A glycine lies midway along the helical surface that this antibody faces, flanked by leucines, glutamines and a glutamate. With no side chain of its own, it leaves room for a binder to approach the helix closely. The target is a DUF2732 family protein from Hyphomicrobiales, possibly a single domain of it.

Target: MSGQVIAFPAAHLRAQIVDAARMLSETHGEAANTAYRTLMRTMADRLIAMGLSQGEMRQQILEFQGAVQLEMMAQCEREQA

Starting antibody Fv: VH: QVQLVQSGAEVKKPGSSVKVSCKASGGPFGLPLVSWVRQAPGQGLEWMGWIFTYDGKTNYAQKFQGRVIITADESSNTAYMELNSLKSEDTAVYYCAKTIVLSADYNPGIIILIPLIWGQGTMVTVSS VL: DIVLTQTPLSLPVSLGDQASISCRSSQSFVNSDGRENLHWYLQKPGQSPKLLIYKLSNRLSGVPDRFSGSGSGTDFTLKISRVEAEDLGVYFCSQNDPNYRITFGAGTKLELK

All structures and binding effects here are computed, and only experiments could confirm them. Numbering runs sequentially along each chain. Antibody residues are marked VH or VL, and unmarked residues belong to the target.

Initially, CDR-H3 lies along the helix from Q59 to M73, with VH I100 over the glycine, G66. CDR-H1 and CDR-H2 reach toward L24 and R58, while VL meets L70, M73 and E77. Each step mutates the parent sequence, the best design so far.

## Step 1: VH 33 and 54, VL 54

VH changes from L to N at position 33 and Y to R at position 54, and VL from Y to F at position 54. The predicted effect is strongly negative, so the parent sequence stays.

The antibody adopts a different pose. VH N33 loses the leucine's contact with L62, and VL F54 moves from L70 to L62. VH R54 leaves the tyrosine's partners, A44 and M57, and lies near R14, where like charges may repel.

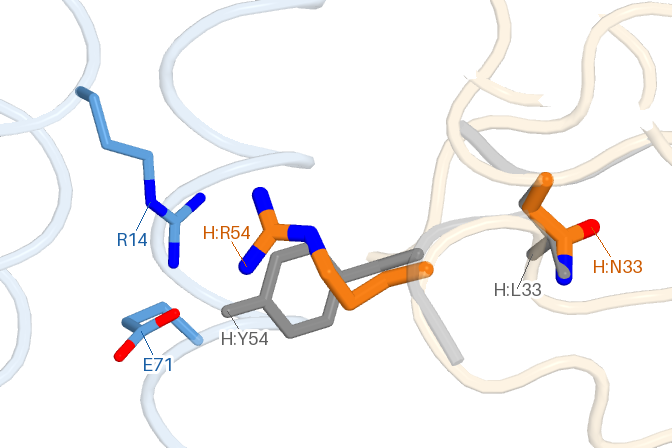
VH Y54R and L33N near target R14 and E71, with the old binder overlaid on the new pose, old side chains gray, new ones orange and target residues blue. Throughout, dashed lines are the polar contacts of just the one model drawn; the text counts only contacts that most of the models share.

## Step 2: VH 100 and 102, VL 61

Here VH takes I to M at position 100 and L to N at position 102, with S to K at position 61 of VL. This variant is expected to be a much weaker binder and is dropped.

No reliable pose emerges. In the parent sequence, VH I100 covers G66, Q69 and L70, VH L102 also meets L70, and VL S61 touches E77. Disturbing two nonpolar contacts with L70 is a plausible cost.

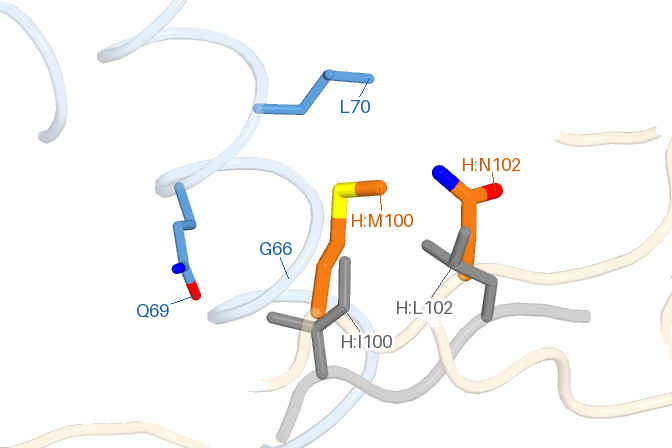
VH I100M and L102N beside target G66, Q69 and L70.

## Step 3: VH 29 and 101, VL 61

The mutations are F to Y at position 29 and V to R at position 101 in VH, plus S to K at position 61 in VL. Their predicted effect is strongly negative, and none is kept.

Again the pose is uncertain. VH F29 originally rests against L24, Y36 and Q69, and VH V101 against L62. Placing a charge on that leucine may be unfavorable.

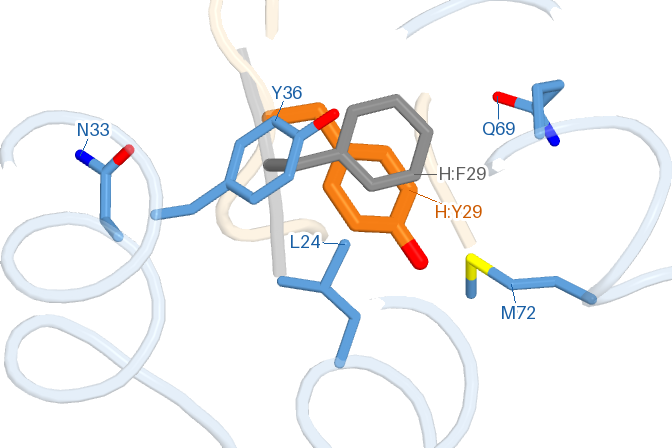
VH F29Y with target L24, N33, Y36, Q69 and M72.

## Step 4: VH 54 and 111, VL 54

This step combines Y to G at position 54 and I to D at position 111 of VH with Y to R at position 54 of VL. A far weaker binder is expected, leaving the parent sequence in place.

The complex cannot be modelled confidently. The mutations remove the VH ring lying on A44 and M57, the isoleucine on Q59 and the VL ring on L70, so their individual costs are inseparable.

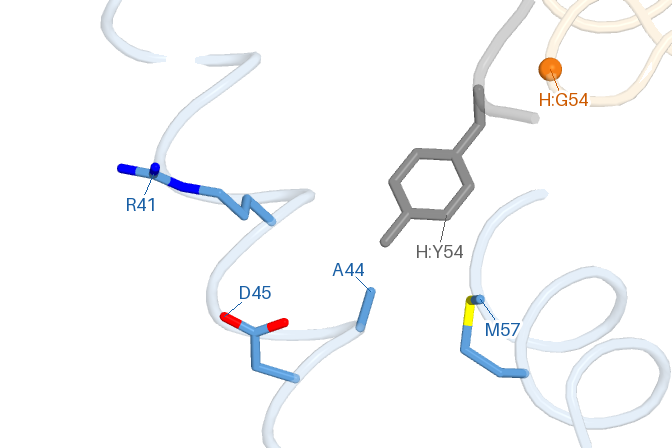
VH Y54G with target R41, A44, D45 and M57.

## Step 5: VH 52, VL 37 and 98

VH receives F to M at position 52, while VL receives N to L at position 37 and P to L at position 98. The predicted effect is positive, and this becomes the parent sequence.

VH F52 lay against R58 and L62, whereas the methionine only grazes L62. Neither VL position holds a steady target contact before or after. Elsewhere, VH P28 gains N33 and VH Y54 gains R58. A flexible methionine may let neighboring loops settle, but the VL mutations could also act indirectly.

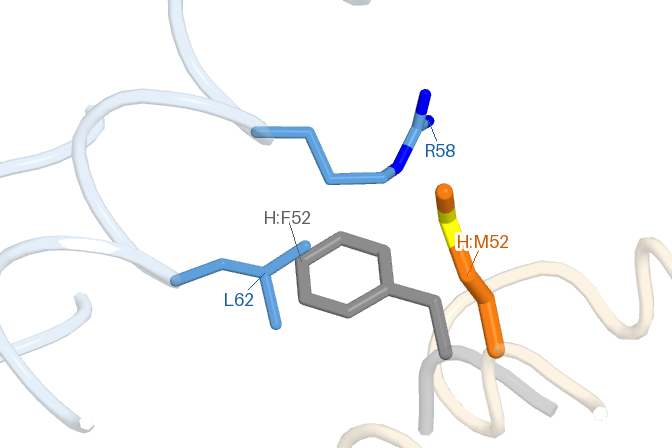
VH F52M beside target R58 and L62.

## Step 6: VH 29, VL 54 and 61

Next come F to Q at position 29 of VH and, in VL, Y to V at position 54 and S to I at position 61. The result is expected to be a much weaker binder and is set aside.

VH Q29 trades packing against L24, Y36, Q69 and M72 for a backbone hydrogen bond with N33. VL V54 no longer reaches L70, while VL I61 retains the serine's contacts with A74 and E77. VH L102 also loses L70, although VH L116 gains it. Losing two aromatic surfaces probably outweighs the new contacts.

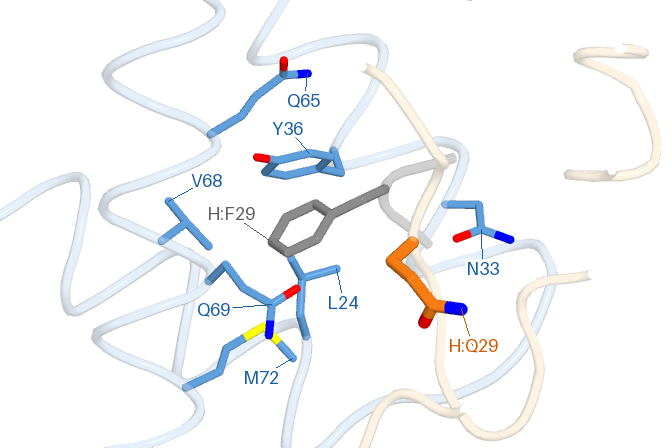
VH Q29, from the F29Q mutation, among target L24, N33, Y36, Q69 and M72.

## Step 7: VH 28, 29 and 100

All three mutations fall in VH: P to N at position 28, F to V at position 29 and I to R at position 100. The predicted effect is large and negative, so they are discarded.

The pose changes, and none of the new residues holds the target. CDR-H1 gives up the patch around L24, and VH R100 loses the isoleucine's contacts with G66 and L70. That uncharged surface seems a poor home for arginine.

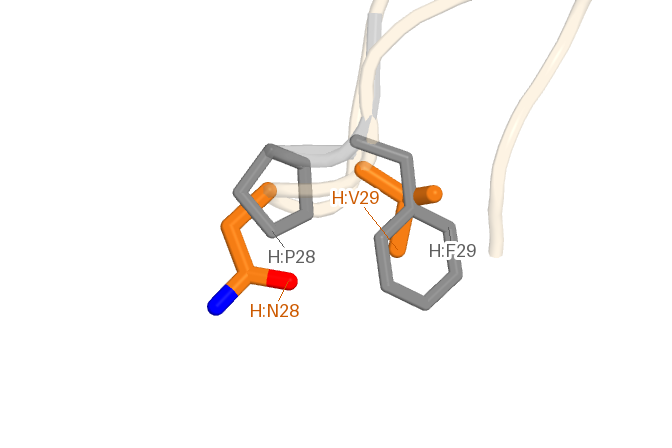
VH F29V and P28N, with the old binder overlaid on the new pose and no target residue near enough to draw.

## Step 8: VH 102 and 117, VL 54

VH changes from L to Q at position 102 and I to V at position 117, and VL from Y to A at position 54. Expected to be a far weaker binder, this variant does not advance.

It yields no dependable pose. VH I117 had no steady target contact, but VH L102 and VL Y54 both lay against L70. Changing them together may leave that leucine poorly covered.

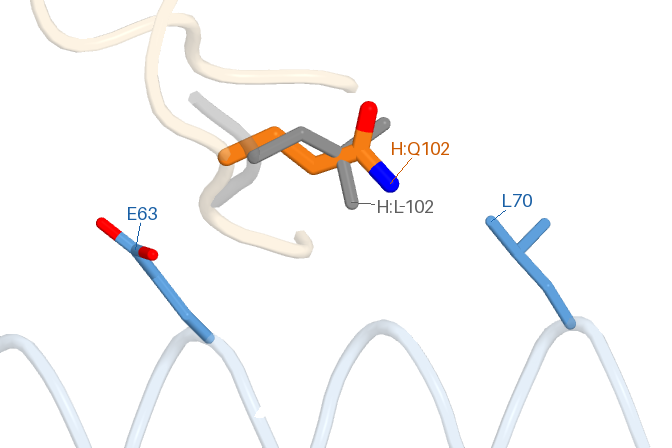
VH L102Q near target E63 and L70.

## Step 9: VH 55, VL 58 and 98

This step pairs D to N at position 55 of VH with N to E at position 58 and L to P at position 98 of VL. The predicted effect is negative, and the parent sequence remains.

The pose shifts, yet none of these positions steadily touches the target before or after, so contacts do not explain the result. The starting salt bridge between VH D55 and R58 is already absent from the parent sequence.

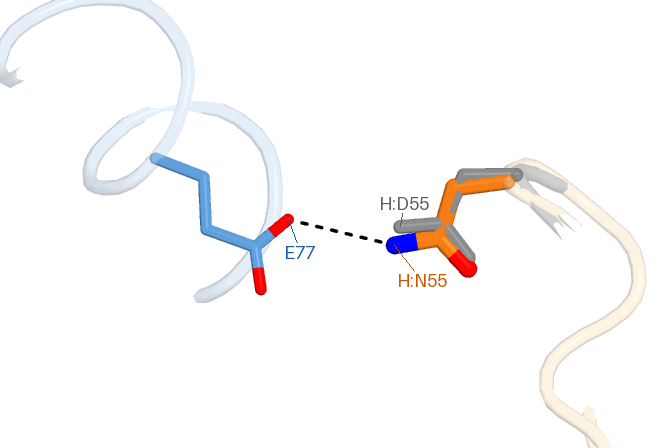
VH D55N and target E77, with the old binder overlaid on the new pose.

## Step 10: VH 28 and 33, VL 100

VH takes P to V at position 28 and L to V at position 33, alongside Y to G at position 100 of VL. This design is expected to be a stronger binder and becomes the parent sequence.

VH P28 contacted L24, A32 and N33, but the valine merely brushes N33. VH V33 lightly touches L62, which its predecessor no longer held. VL position 100 has no steady target contact in either form. These contacts hardly explain the gain, which might reflect loop shape.

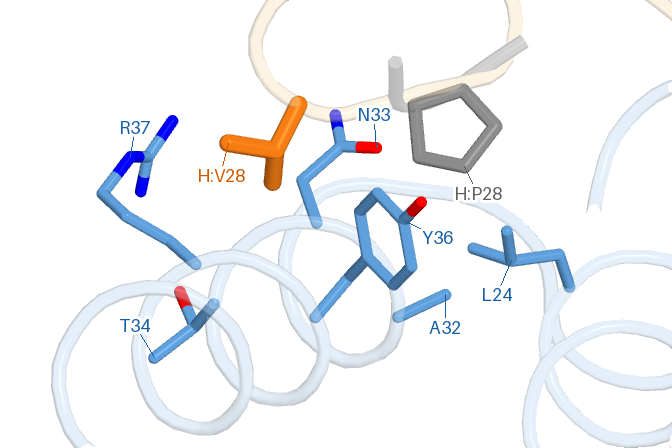
VH P28V with target L24, A32, N33, Y36 and R37.

## Step 11: VH 28, 54 and 101

Within VH, the mutations are V to Q at position 28, Y to A at position 54 and V to L at position 101. The predicted effect is roughly neutral, and the parent sequence is retained.

VH Q28 moves from grazing N33 to packing against A32, VH A54 keeps only slight contact with R58, and VH L101 still covers L62. Gains elsewhere at L62 and G66 may offset losses at Q65, Q69 and M73. In this combination, the VH Y54 ring appears dispensable.

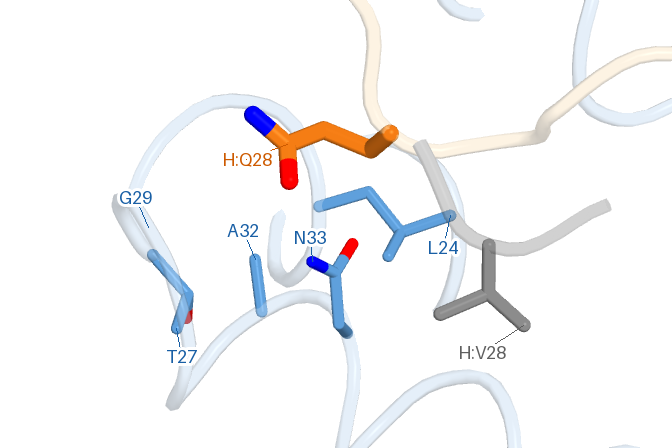
VH V28Q near target L24, A32 and N33, with the old binder overlaid on the new pose.

## Step 12: VH 28 and 103, VL 60

Now VH has V to I at position 28 and S to R at position 103, and VL has L to P at position 60. The predicted effect is strongly negative, and none carries forward.

VH I28 grazes N33 as the valine did. VH R103 replaces the serine's hydrogen bond to E63 with packing and a salt bridge. However, VL P60 scarcely reaches M73, which the leucine covered, and VH I117 loses M73 too. Uncovering this methionine may cost more than the charge pair returns.

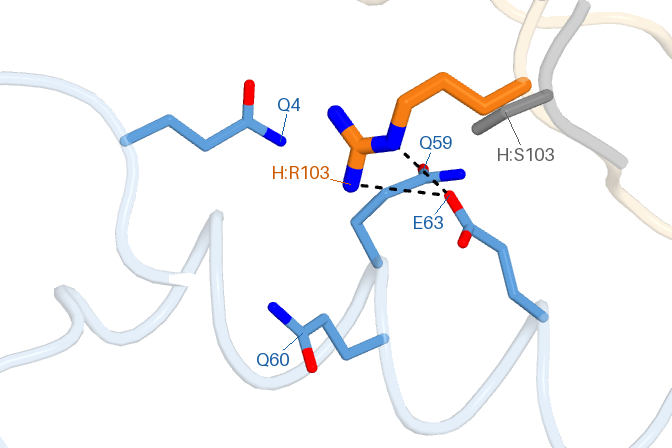
VH S103R with target Q4, Q59, Q60 and E63.

## Step 13: VH 102, 111 and 117

CDR-H3 receives L to Q at position 102, I to H at position 111 and I to L at position 117. Predicted binding is about unchanged, so the parent sequence stands.

VH Q102 loosens the contact with L70 and brushes E63, but VH L116 picks up L70. VH H111 still meets Q59, and VH L117 adds Q69 to M73. Unlike in step 8, VL Y54 is present, suggesting that glutamine is tolerable when neighbors cover L70.

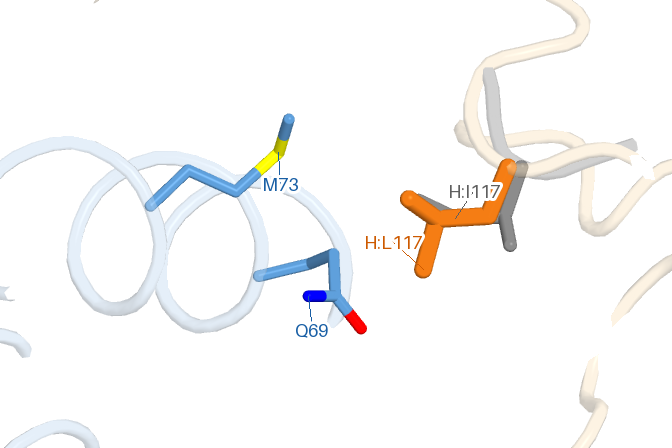
VH I117L beside target Q69 and M73.

## Step 14: VH 101 and 111, VL 30

The VH mutations V to E at position 101 and I to T at position 111 accompany V to L at position 30 of VL. The variant is expected to be a much weaker binder and is dropped.

VH E101 still lies on L62 but brings a negative charge near E63, a likely repulsion. VH T111 exchanges packing on Q59 for a hydrogen bond, and VL position 30 remains without steady contact. VH V28 gains L24, while VH I117 loses M73.

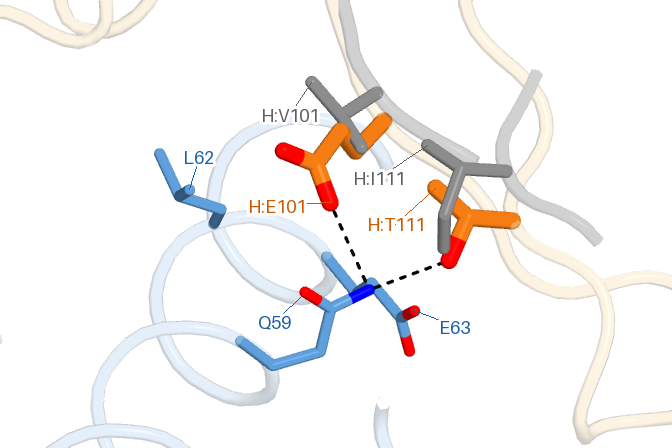
VH V101E and I111T with target Q59, L62 and E63.

## Step 15: VH 101 and 117, VL 60

VH changes from V to T at position 101 and I to R at position 117, and VL from L to G at position 60. The predicted effect is strongly negative, and the parent sequence stays.

No trustworthy pose results. Threonine adds a hydroxyl where valine met L62, and the other mutations remove two nonpolar partners of M73. Both patches probably lose hydrophobic cover.

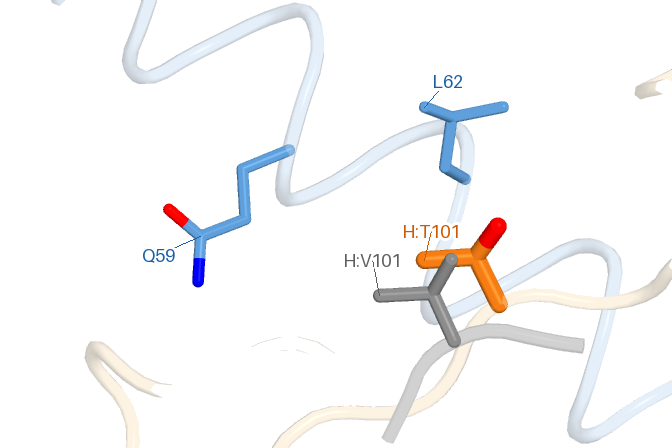
VH V101T near target Q59 and L62.

## The resulting design

The best design comes from step 10 and includes the mutations from step 5. It has a confidently modelled interface and is expected to be a much stronger binder than the starting antibody.

Final sequence: VH: QVQLVQSGAEVKKPGSSVKVSCKASGGVFGLPVVSWVRQAPGQGLEWMGWIMTYDGKTNYAQKFQGRVIITADESSNTAYMELNSLKSEDTAVYYCAKTIVLSADYNPGIIILIPLIWGQGTMVTVSS VL: DIVLTQTPLSLPVSLGDQASISCRSSQSFVNSDGRELLHWYLQKPGQSPKLLIYKLSNRLSGVPDRFSGSGSGTDFTLKISRVEAEDLGVYFCSQNDLNGRITFGAGTKLELK

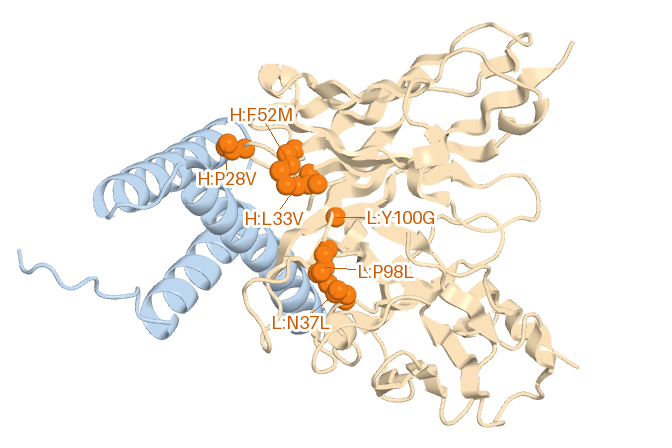
The final complex, with the target pale blue, the binder pale orange and side chains differing from the start as orange spheres.

## What the target favors

Because mutations come in threes, individual preferences remain inferences. The predictions chiefly favor nonpolar cover along L62, G66, L70 and M73. At L62, that means valine or leucine at VH 101, supported by VH P32 and M52. VH I100 covers G66 and shares L70 with VH L102 and VL Y54. M73 takes aliphatic side chains at VH 116, VH 117 and VL 60.

Around this strip, the models retain hydrogen bonds from VH K98 to Q69 and VH S103 to E63, isoleucine or histidine at VH 111 against Q59, and the small VL S61 beside A74 and E77.

The predictions argue against charged or polar residues at VH 101, especially an acid near E63, and against uncovering M73. Every variant replacing VL Y54, VH I100 or VH F29 fares much worse, although VH F29 is not among the final design's steady contacts. A new salt bridge or hydrogen bond does not appear to compensate for lost hydrophobic packing.